The target is a DNA-binding response regulator of the OmpR family, from Paracoccaceae.

Target sequence: MWGSRSISPRSRRGSGLMCAGATAAGATEVGLGALRVDLAGRRVYGPGGEVRLTAREWAVLALLVAARGRVQSRAMLEDALYSFDEEIAGNAVEVYVSRLRGKLGADVIETRRGLGYLVR

Starting nanobody, numbered sequentially rather than by an antibody scheme: EVQLQASGGGLVQPGGSLRLSCAASGIVSSIFRMSWYRQAPGKQREVVATITNEYLARYQDSVEGRFTISRDMAKNTVYLQMNSLKPEDTAVYFCNAVIFRDGKENYWGQGTQVTVSS

Predicted structure:
Amino acid sequence: MWGSRSISPRSRRGSGLMCAGATAAGATEVGLGALRVDLAGRRVYGPGGEVRLTAREWAVLALLVAARGRVQSRAMLEDALYSFDEEIAGNAVEVYVSRLRGKLGADVIETRRGLGYLVR
Amino acid sequence: EVQLQASGGGLVQPGGSLRLSCAASGIVSSIFRMSWYRQAPGKQREVVATITNEYLARYQDSVEGRFTISRDMAKNTVYLQMNSLKPEDTAVYFCNAVIFRDGKENYWGQGTQVTVSS
């Protein structure tokens, strides 16, 4: 079961038009070391299969991948995390970066001390 | 430095659709995030939808599934496709842009009126 209960294109109940294919069609996929990041599908695959991310973990990863090679400041990451209707405790950027490293690999996200974060 | 021009509002029946546009001019390559806000009479301005890039769009719960925000980088324009409109969506809608230069900067466009009534 991947991520939230939005289940890999719903298991069908006979009515399915679970043209599963959704996943393959139009996918924008980016290689990131040993990972495959499906930006359109909001999915990440490691060597052992899909890695589940929360919405906020995805927001951080997606920002970094879309800006690949360019440092994203703490303020930019905070904006991606808090730009809408939820208040989050201070340190949240570091927490989500740490969770992503735990899920995806220690070297996936590089820290540029005093400047921010990036992915190569 | 950035000027925003919103358009596309109007009067529509419940269940109808509208598409708002917000064209950005000036130093548009620096725009980090664009958003739509709305303000109903007697209420505070509230965020409706935001988009940082095509993979990072977020919506207010009350509009998710009905509204779609998108961004045309070539035209430097953000859109809000509003479907299944309800009287509760009646408001002045405002476009906003965020730039990170020396700190976080916000730019606002003029509002465009959306009225949903039978």

Every structure and binding outcome described here comes from calculation, not experiment.

The first variant combines F32→K, R33→Q, A57→L and R58→L. In the starting design, which serves as the template, F32 rests against target L63, M76 and D79, and R33 forms a salt bridge with that aspartate. Binder R58 touches target F84 and hydrogen-bonds to the L81 backbone, while A57 has no stable partner. Predicted binding is greatly reduced, and no reliable pose emerges. Losing an aromatic contact and both arginine interactions together is a plausible cause.

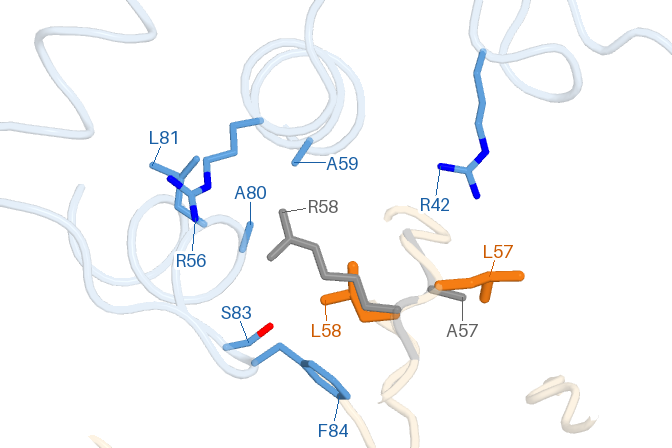
R58→L and A57→L overlaid on the template pose near target R42, L81 and F84, with old side chains gray, new ones orange and target residues blue. The close-ups each come from a single predicted structure, whose polar contacts are dashed; a bond that most other predictions lack is treated as absent in the text.

L56→M and R58→H alter two CDR2 residues, the leucine lying against target A59 and L63 and the arginine reaching L81 and F84. The calculation disfavors the pair. The binder shifts, bringing M56 against target A62 and L63. H58 keeps the F84 contact but not the backbone hydrogen bond, and binder T50 leaves F84, suggesting a looser hold on this target loop.

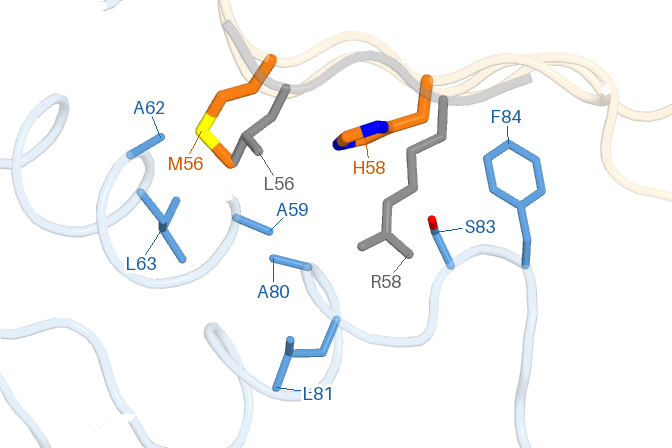
R58→H and L56→M with target A59, A62, L63, L81 and F84.

Next come F32→Y, R33→K, Y59→F and K104→M. Binder F32, R33 and K104 all meet target D79, the last two through salt bridges, whereas Y59 only grazes target F84. Predicted affinity is much lower. In an altered pose, Y32 hydrogen-bonds to D79 but gives up the packing on L63 and M76. K33 retains a salt bridge, which M104 cannot form. The loss may reflect both poorer nonpolar contact and weaker charge pairing.

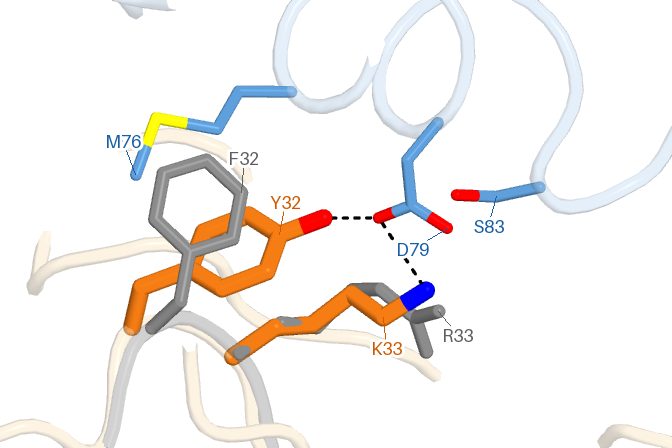
F32→Y and R33→K near target M76, D79 and S83, with the template overlaid on the variant's pose.

Y55→D is paired with L56→F. The tyrosine lies against target L39 and makes a backbone hydrogen bond with R42, and the leucine covers target A59 and L63. This variant is strongly disfavored by the calculation. The binder moves, with F56 still on the target helix and E54 gaining a salt bridge to target R70, but D55 merely brushes target S4, R5 and M18. A short, charged side chain probably cannot replace the ring on a nonpolar patch.

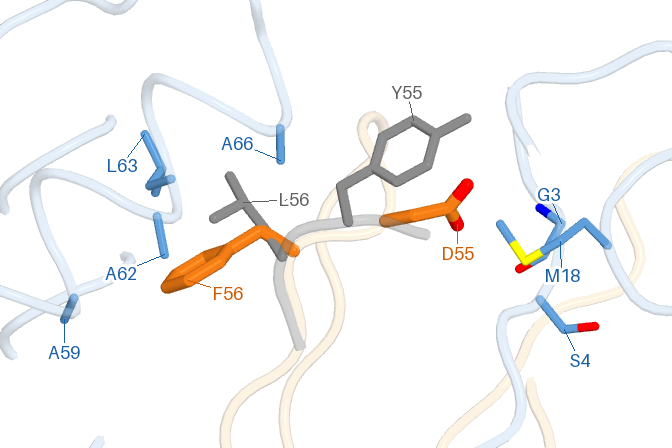
L56→F and Y55→D near target S4, M18, A59, A62 and L63, with the template overlaid on the variant's pose.

T52→N and Y55→I replace a threonine that skims target L63 and the tyrosine beside target L39. Predicted binding is essentially unchanged. I55 keeps the L39 contact without the R42 hydrogen bond, while binder N52 and N53 settle against target L63 and A66, respectively. Gains and losses may cancel, and the template stays as it is.

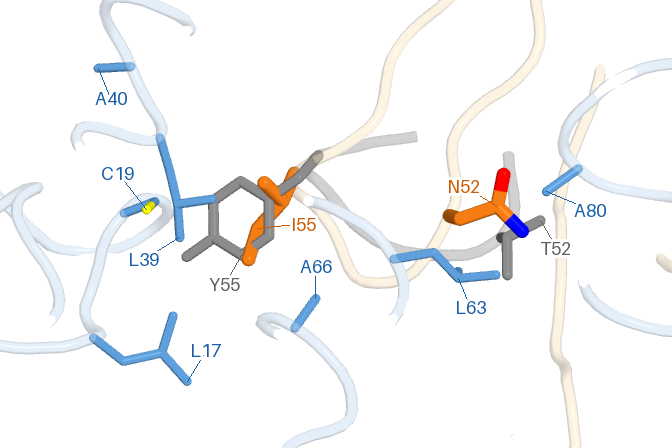
Y55→I and T52→N with target L39, L63 and A66.

T50→S and N53→G shorten two CDR2 residues. T50 touches target F84, and N53 sits at the fringe of target A62, L63 and A66. Predicted affinity is higher, and this variant becomes the template. S50 still meets F84, G53 has no lasting contact, and a shift in pose brings Y55 onto target T28, although R33 loses some packing and R58 its bond to target L81. Smaller residues may let the loop seat better, but neither edit is tested alone.

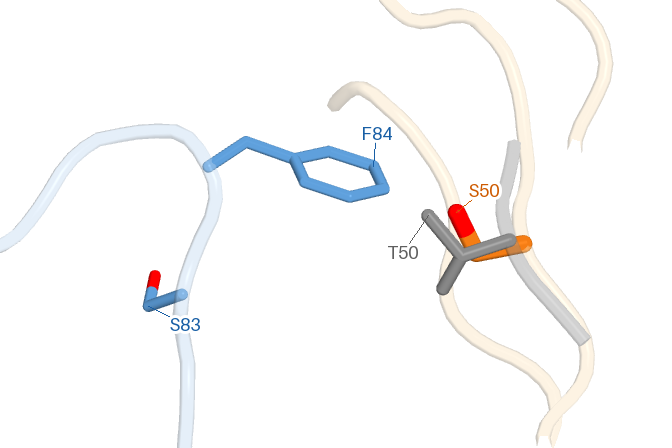
T50→S beside target S83 and F84.

On the new template, F32→H changes the ring lying on target L63, M76 and D79, and R58→Q changes an arginine that now bonds to the target Y82 backbone while touching F84. The edits are predicted to diminish binding. H32 keeps the packing and adds hydrogen bonds to D79 and the M76 backbone. Q58 bonds to target S83 instead of Y82, however, and the shifted binder loses the contact between its S50 and F84, which may outweigh those gains.

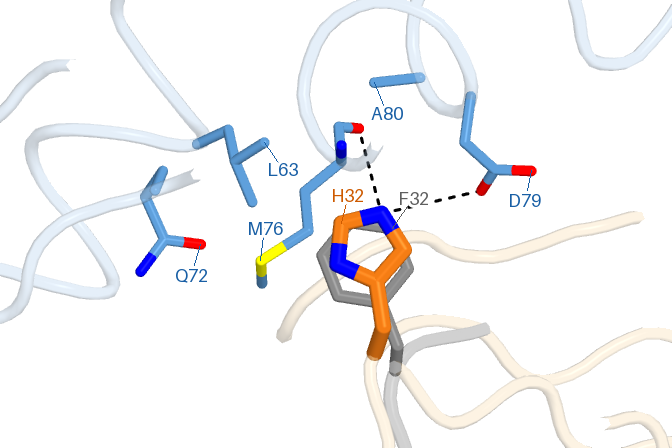
F32→H among target L63, M76 and D79.

T52→I and N106→E act on peripheral residues: T52 lightly touches target L63 and D79, and N106 has no consistent partner. The calculation shows no clear preference, so neither edit is kept. I52 gains a contact with target A80 as S50 loses its contact with target F84, possibly an even exchange, and E106 remains unengaged.

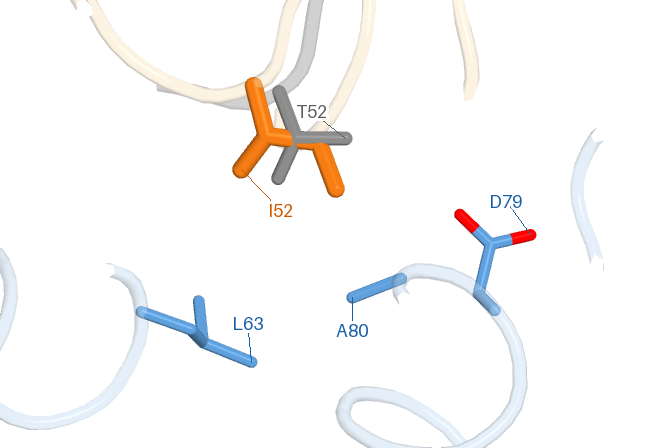
T52→I with target L63, D79 and A80.

F32→L replaces the ring over target L63, M76 and D79, and S50→D replaces the serine against target F84. Predicted affinity falls sharply. With no dependable pose, the cause can only be inferred: a carboxylate would be costly to bury against F84, and leucine may fit poorly where a flat ring lay.

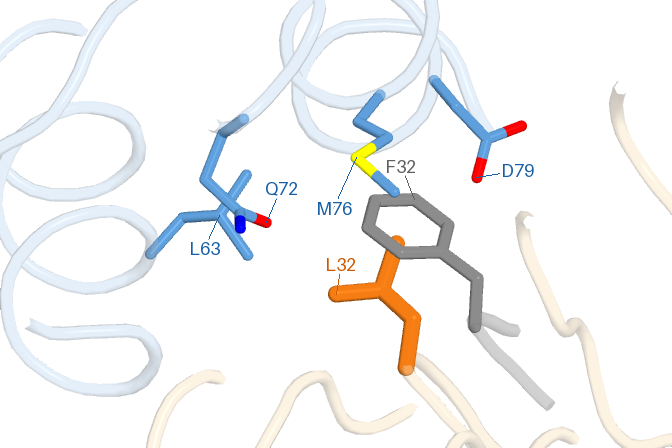
F32→L with target L63, M76 and D79.

Y55→R and Y59→K exchange two tyrosines for basic residues. Y55 spans target T28, L39 and A40, while Y59 only just reaches target F84. The calculation strongly disfavors the variant and cannot place it with confidence. Since Y55 has much the larger footprint, charge on its mostly nonpolar patch is the likelier problem.

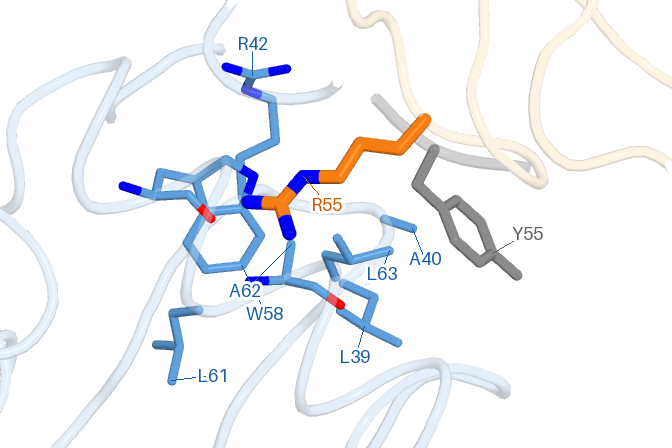
Y55→R overlaid on the template pose near target L39, A40 and R42.

S50→L, Y55→F, L56→I and F100→Y are spread across the interface. On the target, S50 meets F84; Y55 meets T28, L39 and A40; L56 meets A59, A62 and L63; and F100, in CDR3, meets A75, M76 and D79. Predicted binding is reduced. The pose changes and F55 lacks the T28 contact, yet most packing survives and Y100 adds a hydrogen bond to D79. The contacts do not clearly explain the result.

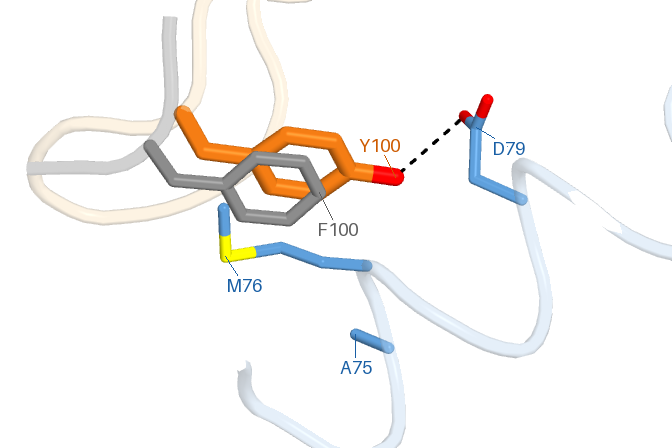
F100→Y against target A75, M76 and D79.

F32→S removes the ring from target L63, M76 and D79, while R58→Y replaces the arginine that engages target Y82 and F84. Together they are predicted to diminish binding greatly, and no trustworthy pose results. Serine is probably too small to cover the L63 and M76 surface, and a rigid tyrosine may not reproduce the arginine's backbone hydrogen bond.

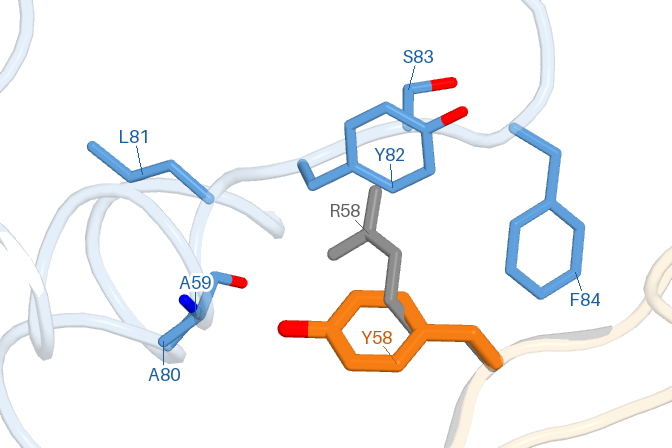
R58→Y overlaid on the template pose near target Y82, S83 and F84.

F32→H and R58→Q return, now with A57→P and D102→G. As before, F32 covers target L63, M76 and D79, and R58 holds target Y82 and F84. A57 grazes target R42, and D102 has no stable contact. The calculation favors this combination, and all four edits enter the template. H32 again adds its hydrogen bonds to M76 and D79, but this time Q58 preserves the bond to the Y82 backbone and the pose holds. P57 presses against R42, and T52 reaches target A80, though Y55 leaves target T28. Because the pair at 32 and 58 was disfavored on its own, the difference lies with P57, G102 or both. Proline may steady CDR2 in a shape that suits Q58.

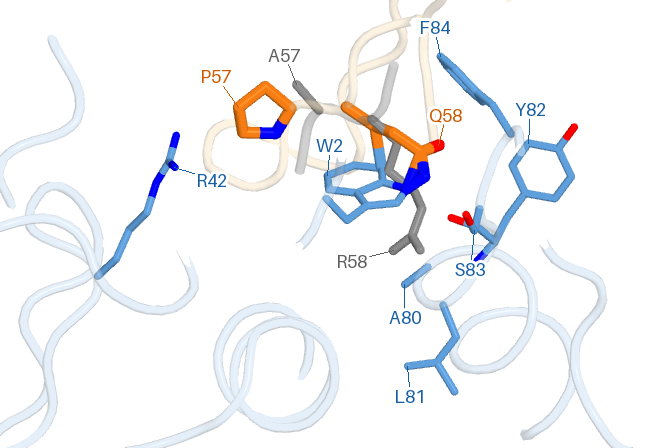
R58→Q and A57→P with target R42, Y82 and F84.

The following variant carries R33→M, S50→D, Y55→R and Y59→N. R33 pairs with target D79, Y55 lies on target L39 and A40, and S50 and, marginally, Y59 touch target F84. Predicted affinity is far lower, and the binder's placement is uncertain. The edits remove a salt bridge and put charges beside two nonpolar surfaces, any of which could contribute.

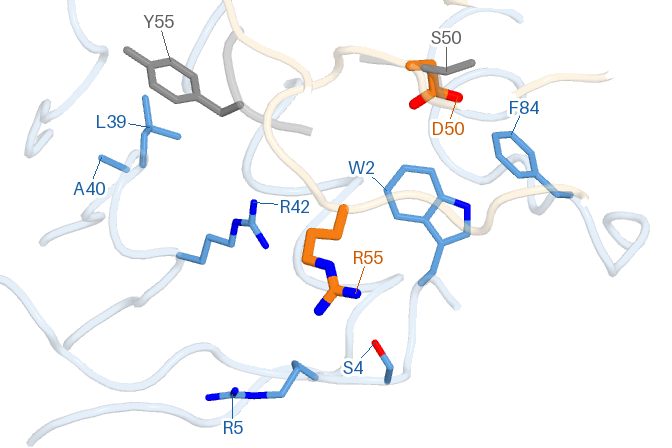
Y55→R and S50→D overlaid on the template pose near target L39, A40, R42 and F84.

S30→E and N106→E introduce glutamates at two positions without steady target partners. Predicted binding is improved, and both are carried forward. E30, in CDR1, forms a salt bridge with target R70, whereas E106 still makes no lasting contact. The new charge pair is the likely source of the gain, especially as N106→E was earlier part of a neutral variant, although S30→E is not tested alone.

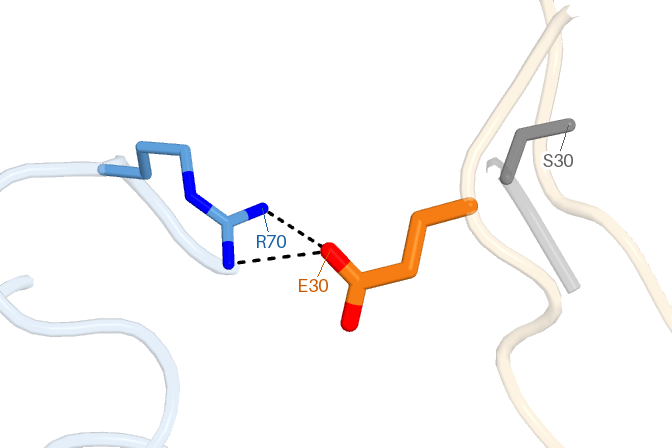
S30→E beside target R70.

R33→G and Y55→K are made on this updated template. Here R33 bridges to target D79 and hydrogen-bonds to S83, while Y55 covers target T28, L39 and A66 and has a backbone hydrogen bond with R42. The pair is heavily disfavored by the calculation, which finds no convincing pose. Glycine cannot supply the salt bridge, and lysine presumably suits the tyrosine's patch no better than the other charged residues tried there.

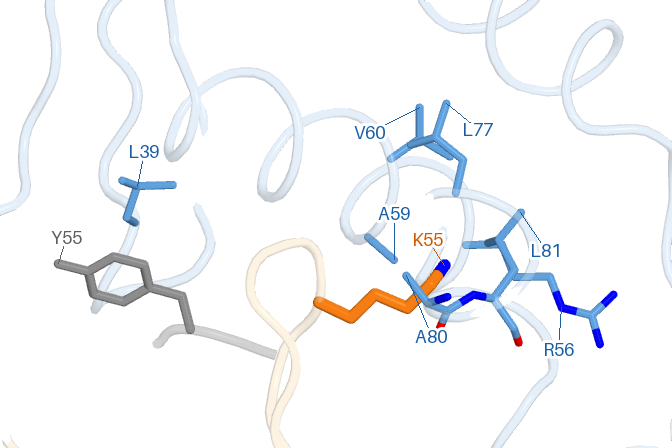
Y55→K overlaid on the template pose, with target L39, A59 and V60.

Y55→V and F100→Y alter the rings on two target patches, the first formed by T28, L39 and A66 and the second by A75, M76 and D79. Predicted affinity is lower. V55 touches target L39, A62 and A66 but misses T28 and R42. Y100 hydrogen-bonds to D79, while in the shifted pose binder K104 loses its salt bridge to that residue. The added hydroxyl seems not to repay these losses.

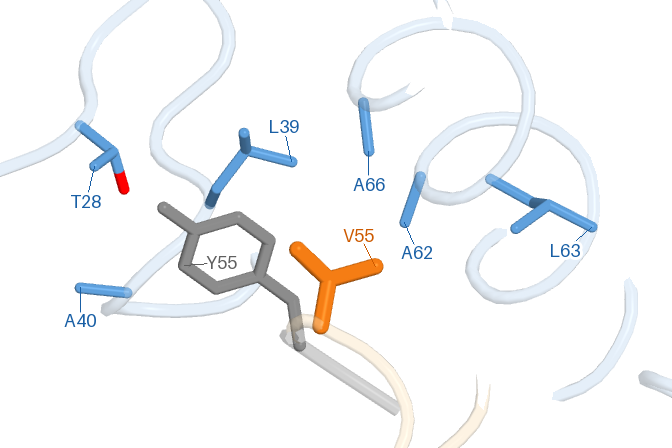
Y55→V with target T28, L39, A62 and A66.

Y55→L and Y59→I substitute aliphatic side chains for the tyrosine on target T28, L39 and A66 and the one skimming target F84. A large reduction in predicted binding follows. L55 retains only L39, and I59 stays marginal. Lost coverage at position 55 may matter, but isoleucine there was tolerated in an earlier setting, so Y59 may also help support the binder's own structure.

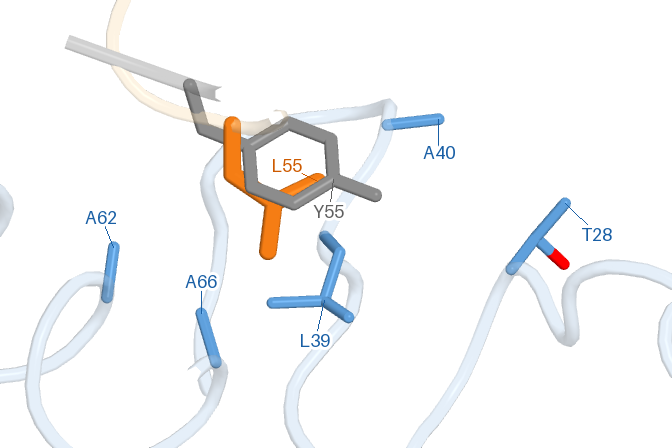
Y55→L with target T28, L39 and A66.

R33→S shortens the residue bonded to target D79 and S83, and L56→I reshapes the one against target A59 and A62. These edits are predicted to diminish binding severely. I56 keeps its helix contacts and adds target L63, but S33 offers D79 only a hydrogen bond. As the binder moves, E30 parts from target R70 and H32 loses its bond to D79, suggesting that the arginine may help position CDR1.

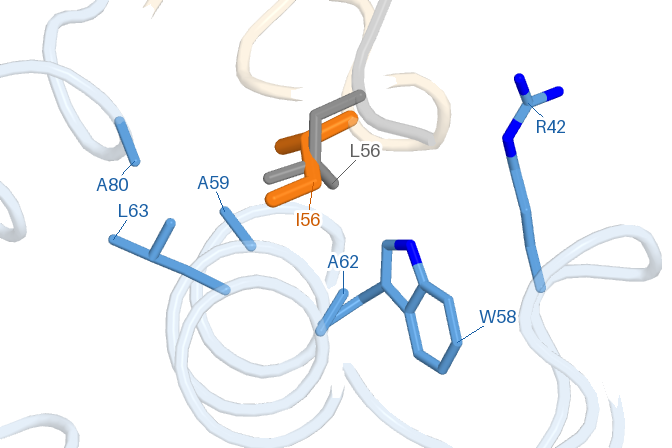
L56→I with target A59, A62 and L63.

The best design overall carries S30→E, F32→H, T50→S, N53→G, A57→P, R58→Q, D102→G and N106→E. Its predicted affinity is far higher than that of the starting nanobody, and its interface is modelled with confidence.

Final sequence: EVQLQASGGGLVQPGGSLRLSCAASGIVSEIHRMSWYRQAPGKQREVVASITGEYLPQYQDSVEGRFTISRDMAKNTVYLQMNSLKPEDTAVYFCNAVIFRGGKEEYWGQGTQVTVSS

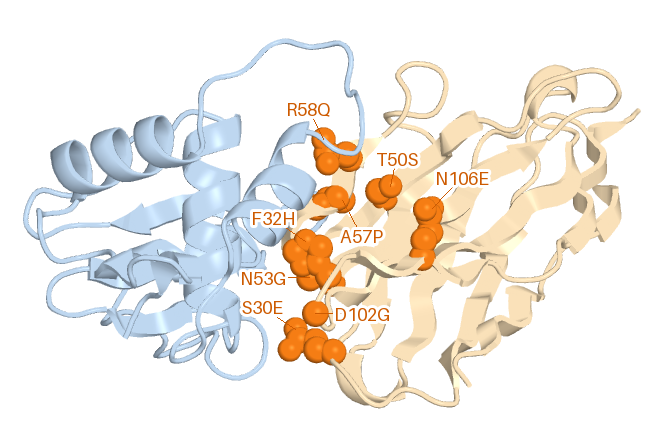
The final complex, with the target pale blue, the binder pale orange and side chains that differ from the start as orange spheres.

The predictions favor a binder that surrounds target D79 with positive charge and hydrogen-bond donors while covering the nonpolar surface beside it. Binder R33 and K104 supply the salt bridges, and flat rings at 32 and 100 lie on target M76 and its neighbors. Histidine at 32 adds hydrogen bonds, though it is favored only in company with P57, Q58 and G102. An acidic residue at binder position 30 extends the interface to target R70.

In CDR2, the calculations prefer tyrosine at 55, spanning target T28, L39 and A66, and leucine at 56, against target A59 and A62. Target F84 is held by binder V47, S50 and Q58, and the small residues S50 and G53 are favored as a pair. Disfavored variants repeatedly put charge at 50 or 55, remove the ring at 32, or replace R33 or Y59, although each of these changes comes with other edits. An extra hydrogen bond is no guarantee either, since every variant with tyrosine at 32 or 100 bonds to target D79 yet has lower predicted affinity.